The target is a gelsolin-like domain-containing protein from a Thorarchaeota archaeon.

Target sequence: MARGFELLEDGTHPAVEVKKESLQSTKVFCVVDNSTHSVYLWKGSQSGMRKQLAGALAATEIRLECGERFKVQAIDQGEEPPGFLSLFEVETV

Starting antibody Fv (heavy-chain residues are prefixed H:, light-chain residues L:, and target residues carry no prefix; each chain is numbered sequentially): VH: EVQLVESGGGLVQPGGSLRLSCAASEFTFSKHFMSWVRQAPGKGLEWVSVILGPEVTNYADSVKGRFTISRDNSKNTLYLQMNSLRAEDTGVYYCARDPLRGEGYWGQGTLVTVSS VL: DIQMTQSPSSLSASVGDRVTITCQASQDVGNYLNWYQQKPGKAPKLLIFDATKLQTGVPSRFSASGSGTDFTFTISSLQPEDIATYYCHQDGSRTATFGQGTRLEIK

Predicted complex (target, then binder):
Amino acid sequence: MARGFELLEDGTHPAVEVKKESLQSTKVFCVVDNSTHSVYLWKGSQSGMRKQLAGALAATEIRLECGERFKVQAIDQGEEPPGFLSLFEVETV
Amino acid sequence: EVQLVESGGGLVQPGGSLRLSCAASEFTFSKHFMSWVRQAPGKGLEWVSVILGPEVTNYADSVKGRFTISRDNSKNTLYLQMNSLRAEDTGVYYCARDPLRGEGYWGQGTLVTVSS
Amino acid sequence: DIQMTQSPSSLSASVGDRVTITCQASQDVGNYLNWYQQKPGKAPKLLIFDATKLQTGVPSRFSASGSGTDFTFTISSLQPEDIATYYCHQDGSRTATFGQGTRLEIK
């Protein structure tokens, strides 16, 4: 599990606990990794431009709240880097 | 008033490259997503690309892998790097601000001609 | 990519007529549909955003309705300056798409 936010089309981003199964193709999430100073913007492969835009704007706000050392990194579904996947204590099956 | 001024168009041979620029003023550039839209002579509008943030981009299938959209928020400038140009890339290229909240705005365009 | 189909492709009408243009998306785009006007030799201009909302400074004779896949654009009383090509545009999917355009002529 990781601390994060689900991006909704209305521009709100409620705080959620993000699990690997939460990463559904129609959704967009921000996940904060304090250890690497990263705000990951995860984009489901079927998420729309409006939800992705809401995600990009929210990720910028979240970055500023976390501190200027943090960097936003966009992730497309299916191209997740290992550092992102490790946040979920990866368990296949 | 909002201004978007495209430049960098011209005549280029197939397989060549061009870099388009769009200078933005009179609004907070960094708060908007920006697009390139093209129009072949006598044809309709074709969306080319959008940039939502430095690494948050999407492309039309017809240009993916050949075109790269980028922005420099410190210079209020949008860019389109066009490589491996083809005759079908000929057209007027518009710089467009997002239509959100009724804030849609377009430049006057820059002509790109790809011809041998 | 989502296909956007406008009807009709061209239209001729008299000053004062009510003009209706429709736009159909191949997939549900919610309310994320915009309408643009392009006069000859000019850049497109946004008239309607988010399916129904009139941009500031756009005359009230312009209106639009619809959601999901079926959208309608209306000019309640056609004026001479409304000669243009009109485009619907969706930005509700991963990519954006324009309709093919509707050329509006007077008479």
């Amino acid at each position: 599990m990781a601390r994060g936010f689900e991006l909704l089309e209305d521009g709100t981003h409620p705080a959620v606990e993000v699990k690997k199964e939460s990463l559904q193709s129609t959704k967009v999430f921000c996940v904060v990794d304090n250890s690497t100073h990263s705000v990951y913007l995860w984009k489901g492969s079927q998420s729309g431009m409006r939800k992705q835009l809401a995600g990009a704007l929210a990720a910028t706000e979240i970055r500023l709240e976390c501190g200027e050392r943090f960097k936003v990194q966009a992730i497309d579904q299916g191209e997740e880097p290992p550092g992102f996947l490790s946040l979920f204590e990866v368990e296949t099956v | 008033e909002v201004q978007l001024v495209e430049s960098g168009g011209g005549l280029v041979q197939p397989g060549g490259s061009l870099r388009l620029s769009c200078a933005a003023s009179e609004f907070t550039f960094s708060k908007h997503f920006m697009s390139w839209v093209r129009q072949a002579p006598g044809k309709g509008l074709e969306w080319v690309s959008v940039i939502l943030g430095p690494e948050v981009t999407n492309y039309a299938d017809s240009v993916k892998g050949r075109f790269t959209i980028s922005r420099d928020n410190s210079k209020n400038t949008l860019y389109l790097q066009m490589n491996s140009l083809r005759a079908e890339d000929t057209g007027v290229y518009y710089c467009a601000r997002d239509p959100l909240r009724g804030e849609g705005y377009w430049g006057q365009g820059t002509l790109v001609t790809v011809s041998s | 990519d989502i296909q956007m189909t406008q009807s009709p492709s061209s239209l001729s009408a008299s000053v004062g007529d009510r003009v209706t243009i429709t736009c159909q998306a191949s997939q549900d785009v919610g309310n994320y549909l915009n309408w643009y006007q392009q006069k000859p030799g000019k850049a497109p201009k946004l008239l309607i955003f988010d399916a129904t909302k009139l941009q500031t400074g756009v005359p009230s004779r312009f209106s639009a309705s619809g959601s999901g896949t079926d959208f309608t654009f209306t000019i309640s009383s056609l004026q001479p300056e409304d000669i243009a090509t009109y485009y619907c545009h969706q930005d509700g999917s991963r990519t954006a798409t324009f309709g093919q355009g509707t050329r509006l002529e007077i008479k």

All structures and binding outcomes here are computed predictions, and none has been measured.

## Mutant 1: L:Asp50→Tyr

L:Asp50, in CDR-L2, forms a salt bridge with Arg50 on a target helix. Replacing it with tyrosine makes the design rank far worse, and the starting design remains the running best. The calculation cannot place this mutant on the target with confidence. Tyrosine is bulky and uncharged, so the likely cost is the loss of a negative partner for the arginine.

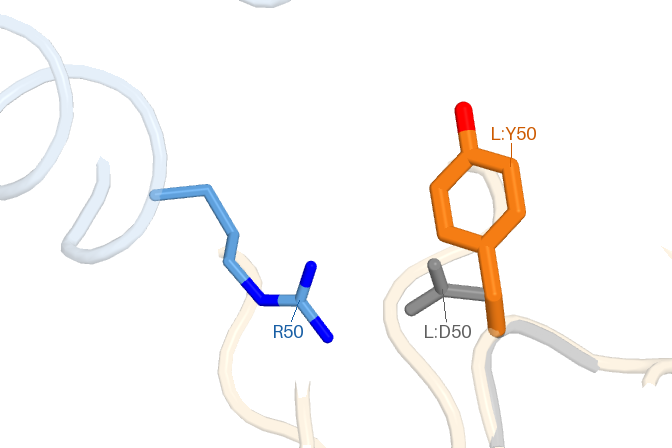
L:Asp50→Tyr near Arg50, with the mutant laid onto the earlier pose, the old side chain gray, the new one orange and the target blue. The close-ups each come from a single predicted structure, whose polar contacts are dashed; the text goes by what most predictions agree on, which may be fewer bonds.

## Mutant 2: H:Leu100→Val and L:Arg94→Asn

H:Leu100, in CDR-H3, packs against Arg50 and Leu53. L:Arg94, in CDR-L3, only grazes Ser45, Ser47, Gly48, Met49 and Gln52. The pair of replacements is favored by the calculation and becomes the running best.

H:Val100 keeps the Arg50 contact but lets go of Leu53. L:Asn94 hydrogen-bonds to Gln52 and to the backbone of Ser45 and Gly48. A short amide that both donates and accepts hydrogen bonds plausibly suits this loop, although the gain cannot be assigned to either replacement alone.

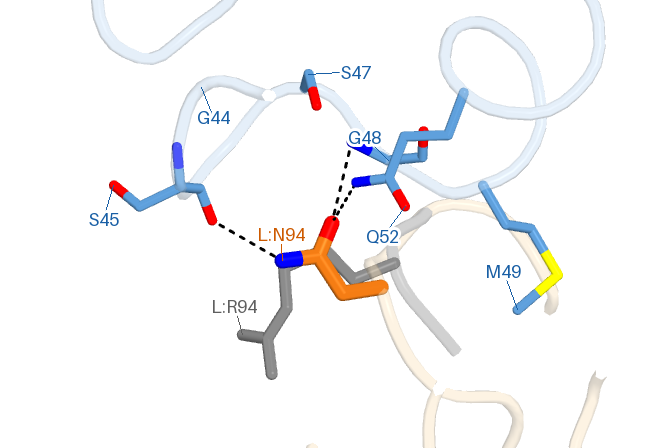
L:Arg94→Asn beside Ser45, Gly48 and Gln52.

## Mutant 3: L:Asn94→Lys

Lysine takes the place of the asparagine that bonds to Ser45, Gly48 and Gln52. This is predicted to impair binding greatly, so asparagine stays. L:Lys94 makes none of those bonds and merely brushes the surface, as arginine did. The site appears to need polar groups close to the binder's backbone, which a long, flexible cation supplies poorly.

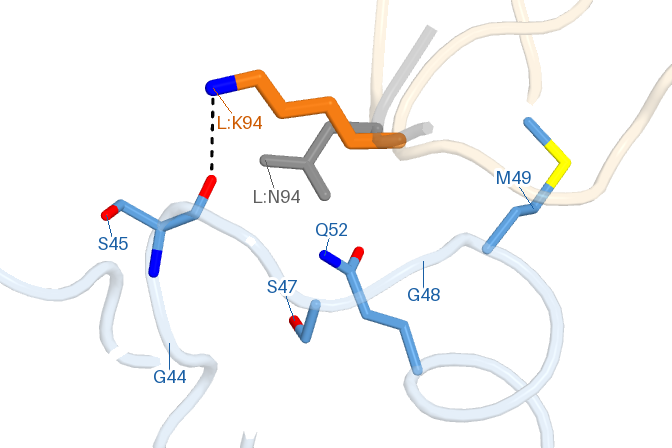
L:Asn94→Lys with Ser45, Gly48 and Gln52.

## Mutant 4: H:Phe33→Ala

In the running best, the ring of H:Phe33 in CDR-H1 lies against Met49 and Leu53. The alanine mutant ranks better and is carried forward.

H:Ala33 still touches Leu53, and contacts shift elsewhere. H:Asn58 gains a hydrogen bond to Lys43, L:Asn31 gains one to Arg50, and L:Tyr32 meets Gly48. Meanwhile L:Asp91 loses its salt bridge to Arg50, L:Ser93 its backbone bond to Met49, and L:Asn94 its bond to Ser45. Removing the ring may let the helix settle more comfortably between the two chains.

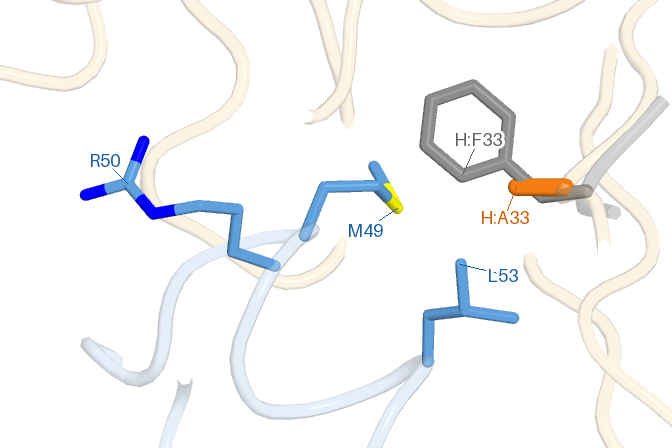
H:Phe33→Ala next to Met49, Arg50 and Leu53.

## Mutant 5: H:Ala33→Ser and L:Asp91→Phe

H:Ala33 rests on Leu53, while L:Asp91 in CDR-L3 packs against Met49 and shares a backbone hydrogen bond with it. The calculation disfavors the double mutant, and it is set aside.

L:Phe91 preserves both interactions, but H:Ser33 has no stable contact with the target. H:Trp47 gains packing on Met49 as L:Tyr32 loses it. A hydroxyl may suit Leu53 poorly, or the new ring may crowd the site; this mutant cannot separate the two.

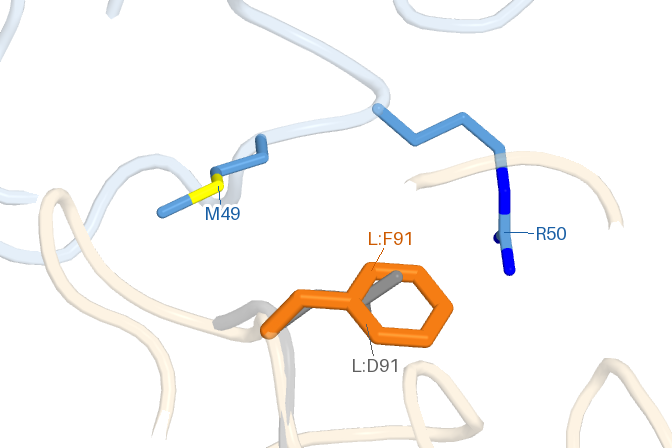
L:Asp91→Phe beside Met49 and Arg50.

## Mutant 6: L:Asp91→Val

Here the aspartate that packs and bonds with Met49 is replaced alone. The mutant ranks worse, leaving the running best unchanged.

L:Val91 scarcely reaches Met49. L:Ser93 and L:Asn94 gain bonds to the target backbone, but the H:Ala33–Leu53, L:Asn31–Arg50 and L:Tyr32–Gly48 contacts disappear. Both mutants with a hydrophobic residue here lose ground, perhaps because an acid is useful near Arg50 even without a steady salt bridge.

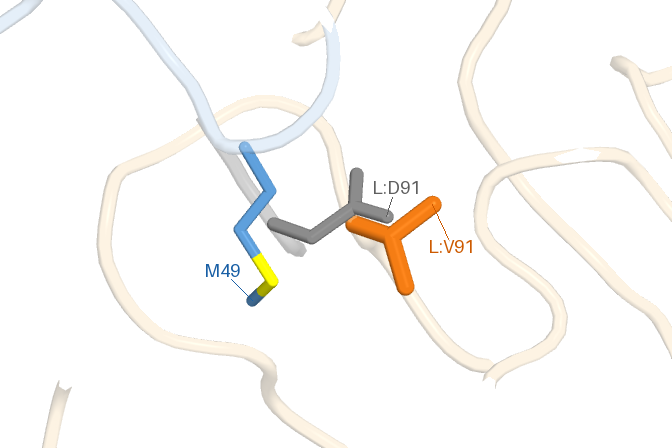
L:Asp91→Val next to Met49.

## Mutant 7: H:Asp98→Glu and L:Ser93→Asp

H:Asp98, in CDR-H3, lies at the edge of Met49, and L:Ser93 lightly touches the stretch from Ser45 to Gln52. Predicted binding is about the same after both replacements, and neither is kept.

The longer H:Glu98 packs against Met49, while L:Asp93 remains peripheral. H:Arg101 picks up Glu9 and Arg50, and H:Glu55 reaches Val72. However, H:Val50 leaves Met49 and H:Asn58 loses its bonds to Lys43 and Gln52, so gains and losses may cancel.

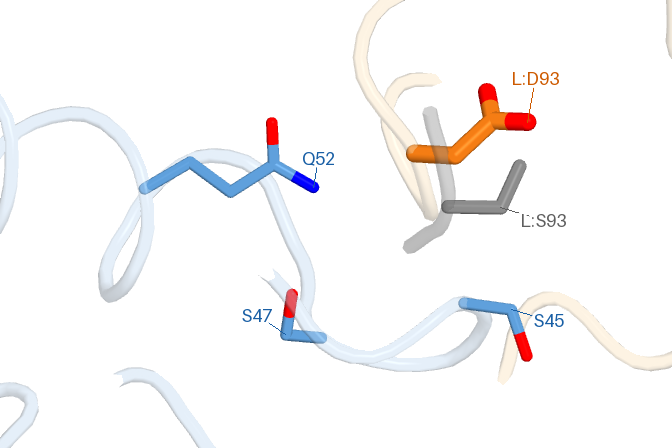
L:Ser93→Asp near Ser45, Ser47 and Gln52.

## Mutant 8: H:Asn58→Leu and L:Tyr32→Gln

H:Asn58, in CDR-H2, hydrogen-bonds to Lys43 and Gln52. L:Tyr32, in CDR-L1, bonds to Glu9 and packs against Glu9, Gly48, Met49 and Arg50. Together the replacements are predicted to improve binding, and this mutant becomes the running best.

H:Leu58 packs against Met49, joined by the framework residue H:Trp47, while L:Gln32 packs only against Arg50. H:Val100 and L:Ser93 gain backbone bonds to Arg50 and Met49, respectively. L:Asp91 loses its backbone bond, H:Ala33 leaves Leu53, and H:Val56 leaves Leu41. Enclosing the methionine in hydrophobic side chains may outweigh the lost polar bonds, though either replacement could be responsible.

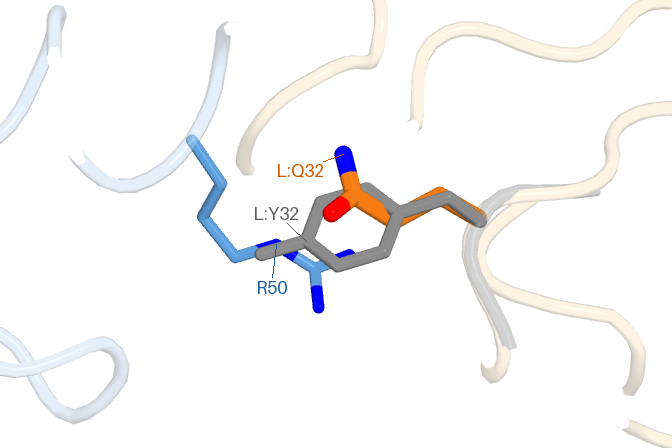
L:Tyr32→Gln beside Arg50, with the old binder laid onto the new pose.

## Mutant 9: H:Glu55→Pro and L:Thr95→Leu

H:Glu55, in CDR-H2, hydrogen-bonds to the backbone of Ala74 on a target strand; L:Thr95, in CDR-L3, hardly meets Met49. The mutant ranks far worse and is dropped.

H:Pro55 trades the bond for packing on Val72, and L:Leu95 remains marginal. These small changes do not explain so large a fall. A second proline directly after H:Pro54 might strain the loop, but the leucine could also contribute.

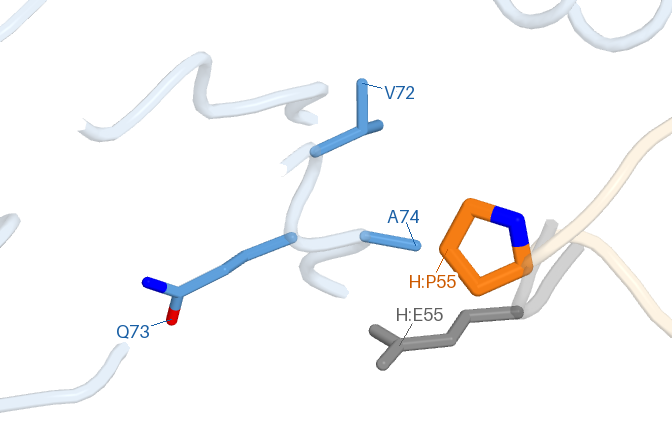
H:Glu55→Pro with Val72, Gln73 and Ala74.

## Mutant 10: L:Gln32→Tyr and L:Ala96→Ser

L:Gln32 lies against Arg50, and L:Ala96 in CDR-L3 is only just in contact with Met49. The calculation strongly disfavors this combination, so the running best stands.

L:Tyr32 retains Arg50 and bonds to the backbone of Glu9, while L:Ser96 packs against Met49. Across the interface, H:Leu52 in CDR-H2 leaves Met49 and Gln52 for Leu57, H:Val56 loses Ala56, and H:Ala33 and H:Glu55 reach Leu53 and Lys43, respectively. The local gains seem to come at the price of shifting the heavy chain along the helix.

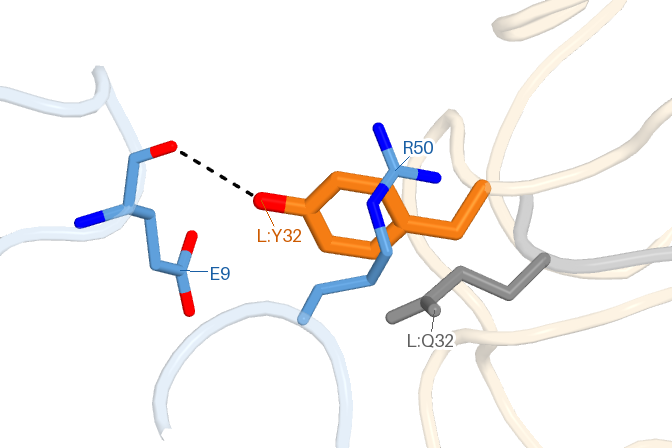
L:Gln32→Tyr with Glu9 and Arg50.

## Mutant 11: H:Pro54→Ser and H:Glu55→Tyr

These CDR-H2 neighbors face the target's helix and strand: H:Pro54 skims Thr60 and Ala74, and H:Glu55 bonds to the Ala74 backbone. Replacing both is predicted to impair binding severely, and the mutant is discarded.

H:Ser54 makes no lasting contact. H:Tyr55 packs against Ala56 and Val72 and forms a backbone bond to Lys43. H:Leu52 again slides from Met49 and Gln52, now toward Ala56 and Leu57, and H:Val100 also loses Met49. Losing proline's rigidity may reshape the loop, although the tyrosine is not excluded by this comparison.

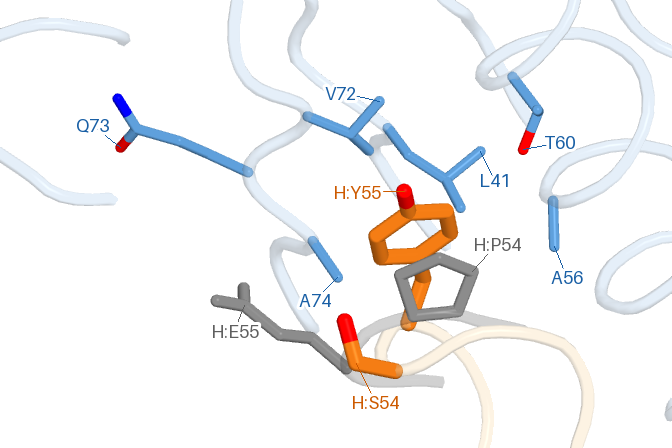
H:Pro54→Ser and H:Glu55→Tyr near Ala56, Thr60, Val72 and Ala74.

## Mutant 12: L:Gln32→Tyr

The glutamine resting on Arg50 now becomes tyrosine with no accompanying change. The result ranks worse, and glutamine is retained.

L:Tyr32 packs against Arg50 and bonds to Glu9, L:Asp91 regains its salt bridge, and H:Val56 meets Gln52. Yet L:Asn31 loses Arg50 and H:Val50 loses Met49. The slimmer glutamine probably leaves its neighbors better placed. This supports a role for glutamine in the gain of mutant 8, and suggests that tyrosine accounts for part of the fall in mutant 10.

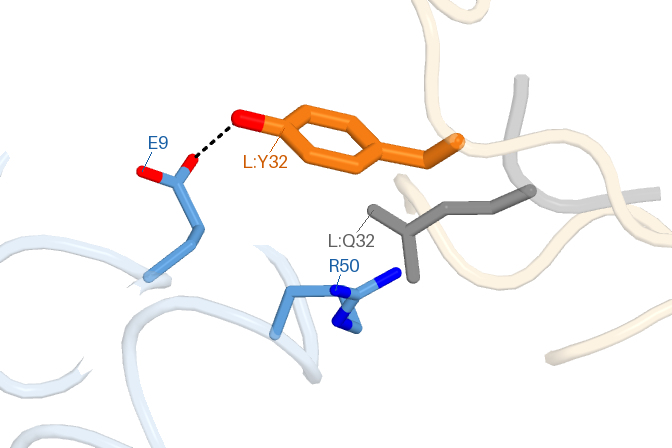
L:Gln32→Tyr beside Glu9 and Arg50.

## Mutant 13: H:Glu55→Tyr and L:Ala96→Ser

This pair replaces the glutamate bonded to the Ala74 backbone and the alanine on the fringe of Met49. It ranks about level with the running best and is not adopted.

H:Tyr55 spreads over Ala56, Ala59, Thr60 and Val72, while H:Val56 moves from Ala56 to Lys43. L:Ser96 stays marginal. Aromatic packing may compensate for the lost hydrogen bond, and the serine appears tolerable in this setting.

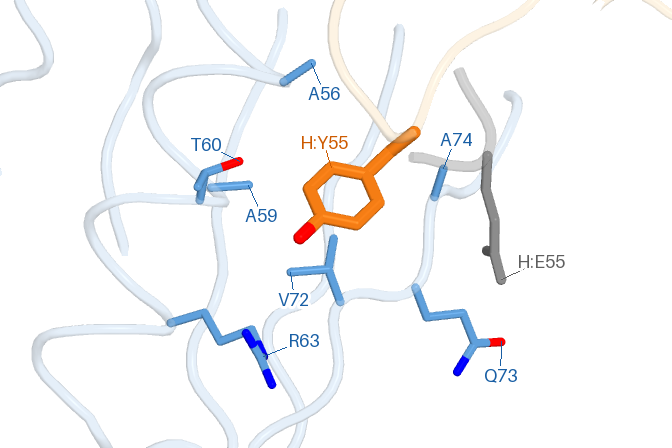
H:Glu55→Tyr against Ala56, Ala59, Thr60 and Val72.

## Mutant 14: H:Glu55→Tyr

Tyrosine alone replaces the glutamate that bonds to Ala74. Predicted binding is essentially unchanged, and the running best keeps glutamate.

The ring covers the same patch as in mutant 13, and H:Val56 makes the same move, so L:Ser96 evidently mattered little there. Because the Ala74 bond can be traded away, its loss is an unlikely explanation for mutant 9. The fall in mutant 11 now points to H:Pro54→Ser, alone or in combination with tyrosine.

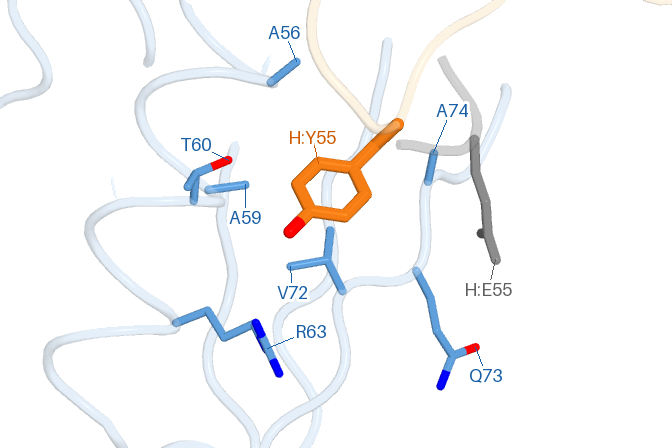
H:Glu55→Tyr among Ala56, Ala59, Thr60 and Val72.

## Mutant 15: H:Gly53→Phe

H:Gly53, in CDR-H2, makes only faint contact with Ala56 on the helix. Phenylalanine here is heavily disfavored by the calculation, and glycine stays.

The ring packs against Ala56, and H:Ala33 regains Leu53, but H:Leu52 shifts from Met49 and Gln52 to Ala56 and Leu57. H:Val100 loses Met49 too. Glycine probably permits a close approach or a loop shape that a large side chain cannot preserve.

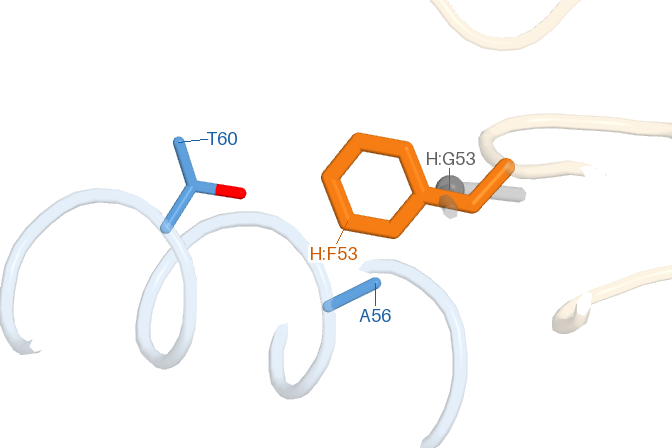
H:Gly53→Phe near Ala56 and Thr60.

## Mutant 16: L:Asn94→Ile

L:Asn94 bonds to Gln52 and the backbone of Ser45 and Gly48 in the running best. With isoleucine in its place, the design ranks far worse and is not pursued.

L:Ile94 only brushes the loop and Met49, and H:Leu52 shows the same slide toward Ala56 and Leu57. Isoleucine is close to asparagine in size, but its side chain cannot hydrogen-bond. Taken with the arginine and lysine results, this suggests that the site needs both short reach and polarity.

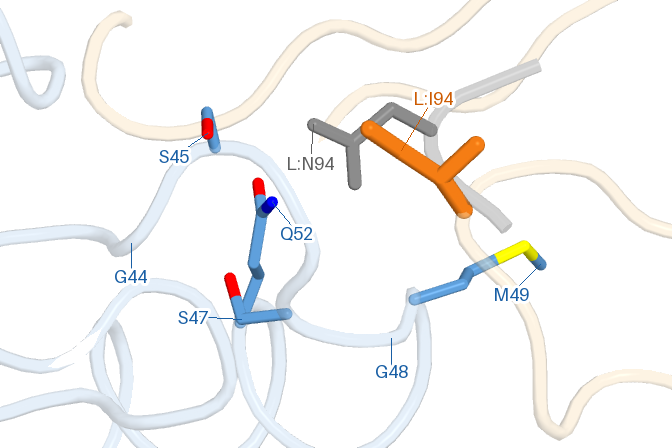
L:Asn94→Ile with Ser45, Gly48, Met49 and Gln52.

## Mutant 17: H:Leu58→Tyr and H:Val100→Ala

Both original side chains pack against Met49; H:Val100 also contacts Arg50 through packing and a backbone bond. The replacements are predicted to impair binding sharply, and neither is carried forward.

H:Tyr58 hydrogen-bonds to Lys43, Gln52 and Asp76, while H:Ala100 keeps only the packing on Arg50. L:Asp91 gains bonds to Met49 and Arg50, but H:Leu52 loses Met49 and Leu53. The new polar contacts apparently cannot repay the lost hydrophobic cover, though the share of each replacement is unknown.

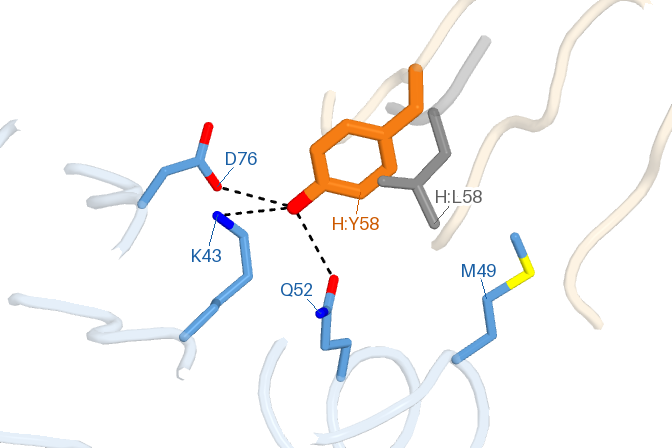
H:Leu58→Tyr with Lys43, Met49, Gln52 and Asp76.

## Mutant 18: H:Leu52→Lys

H:Leu52 lies across Met49, Gln52 and Leu53. The lysine mutant ranks far worse, so leucine is kept.

H:Lys52 packs farther along the helix, against Leu53, Ala56 and Leu57. H:Ala33 and H:Glu55 gain contacts, but H:Val100 loses both Met49 and Arg50. A charged side chain is probably a poor substitute for a compact hydrophobe on this largely nonpolar face.

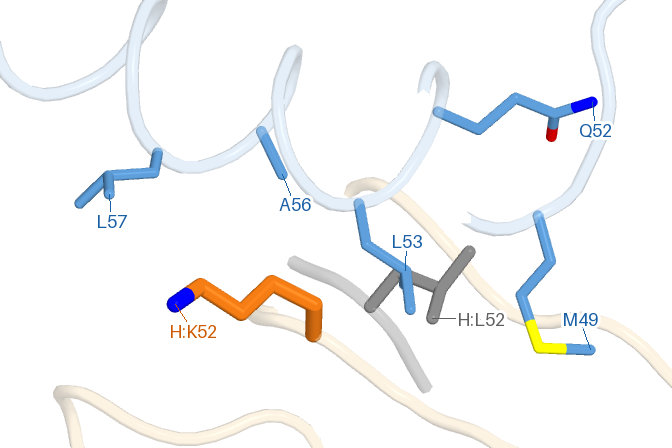
H:Leu52→Lys along Met49, Gln52, Leu53, Ala56 and Leu57.

## What the target wants from a binder

The best design overall is mutant 8, which carries H:Phe33→Ala, H:Asn58→Leu, H:Leu100→Val, L:Tyr32→Gln and L:Arg94→Asn. It ranks far better than the start, and its interface is predicted with confidence.

Final sequence: VH: EVQLVESGGGLVQPGGSLRLSCAASEFTFSKHAMSWVRQAPGKGLEWVSVILGPEVTLYADSVKGRFTISRDNSKNTLYLQMNSLRAEDTGVYYCARDPVRGEGYWGQGTLVTVSS VL: DIQMTQSPSSLSASVGDRVTITCQASQDVGNQLNWYQQKPGKAPKLLIFDATKLQTGVPSRFSASGSGTDFTFTISSLQPEDIATYYCHQDGSNTATFGQGTRLEIK

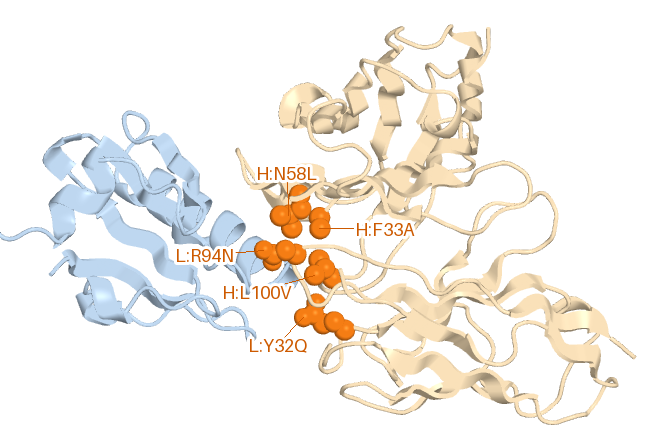
The final complex, with the target pale blue, the binder pale orange and side chains that differ from the start as orange spheres.

The predictions favor a binder centered on Met49 and Arg50. Met49 calls for hydrophobic cover, supplied by H:Trp47, H:Val50, H:Leu52, H:Leu58 and H:Val100, with a backbone bond from L:Ser93. Arg50 is best served by an acid at L:50, supported by L:Asn31, L:Gln32 and H:Val100. The Ser45–Gly48 loop and Gln52 favor a short amide at L:94. At the margins, H:Arg101 bonds to the Glu9 backbone, H:Val56 rests on Ala56, and H:55 accepts either glutamate or tyrosine.

The calculation prefers small residues at H:33 and H:53, aspartate at L:91 and, less directly, proline at H:54. It disfavors aromatic rings at H:33, H:53, L:32 and L:50, long cations or isoleucine at L:94, and lysine at H:52. New contacts are not enough by themselves: wherever H:Leu52 loses its hold on Met49, the mutant ranks far worse despite what it gains elsewhere.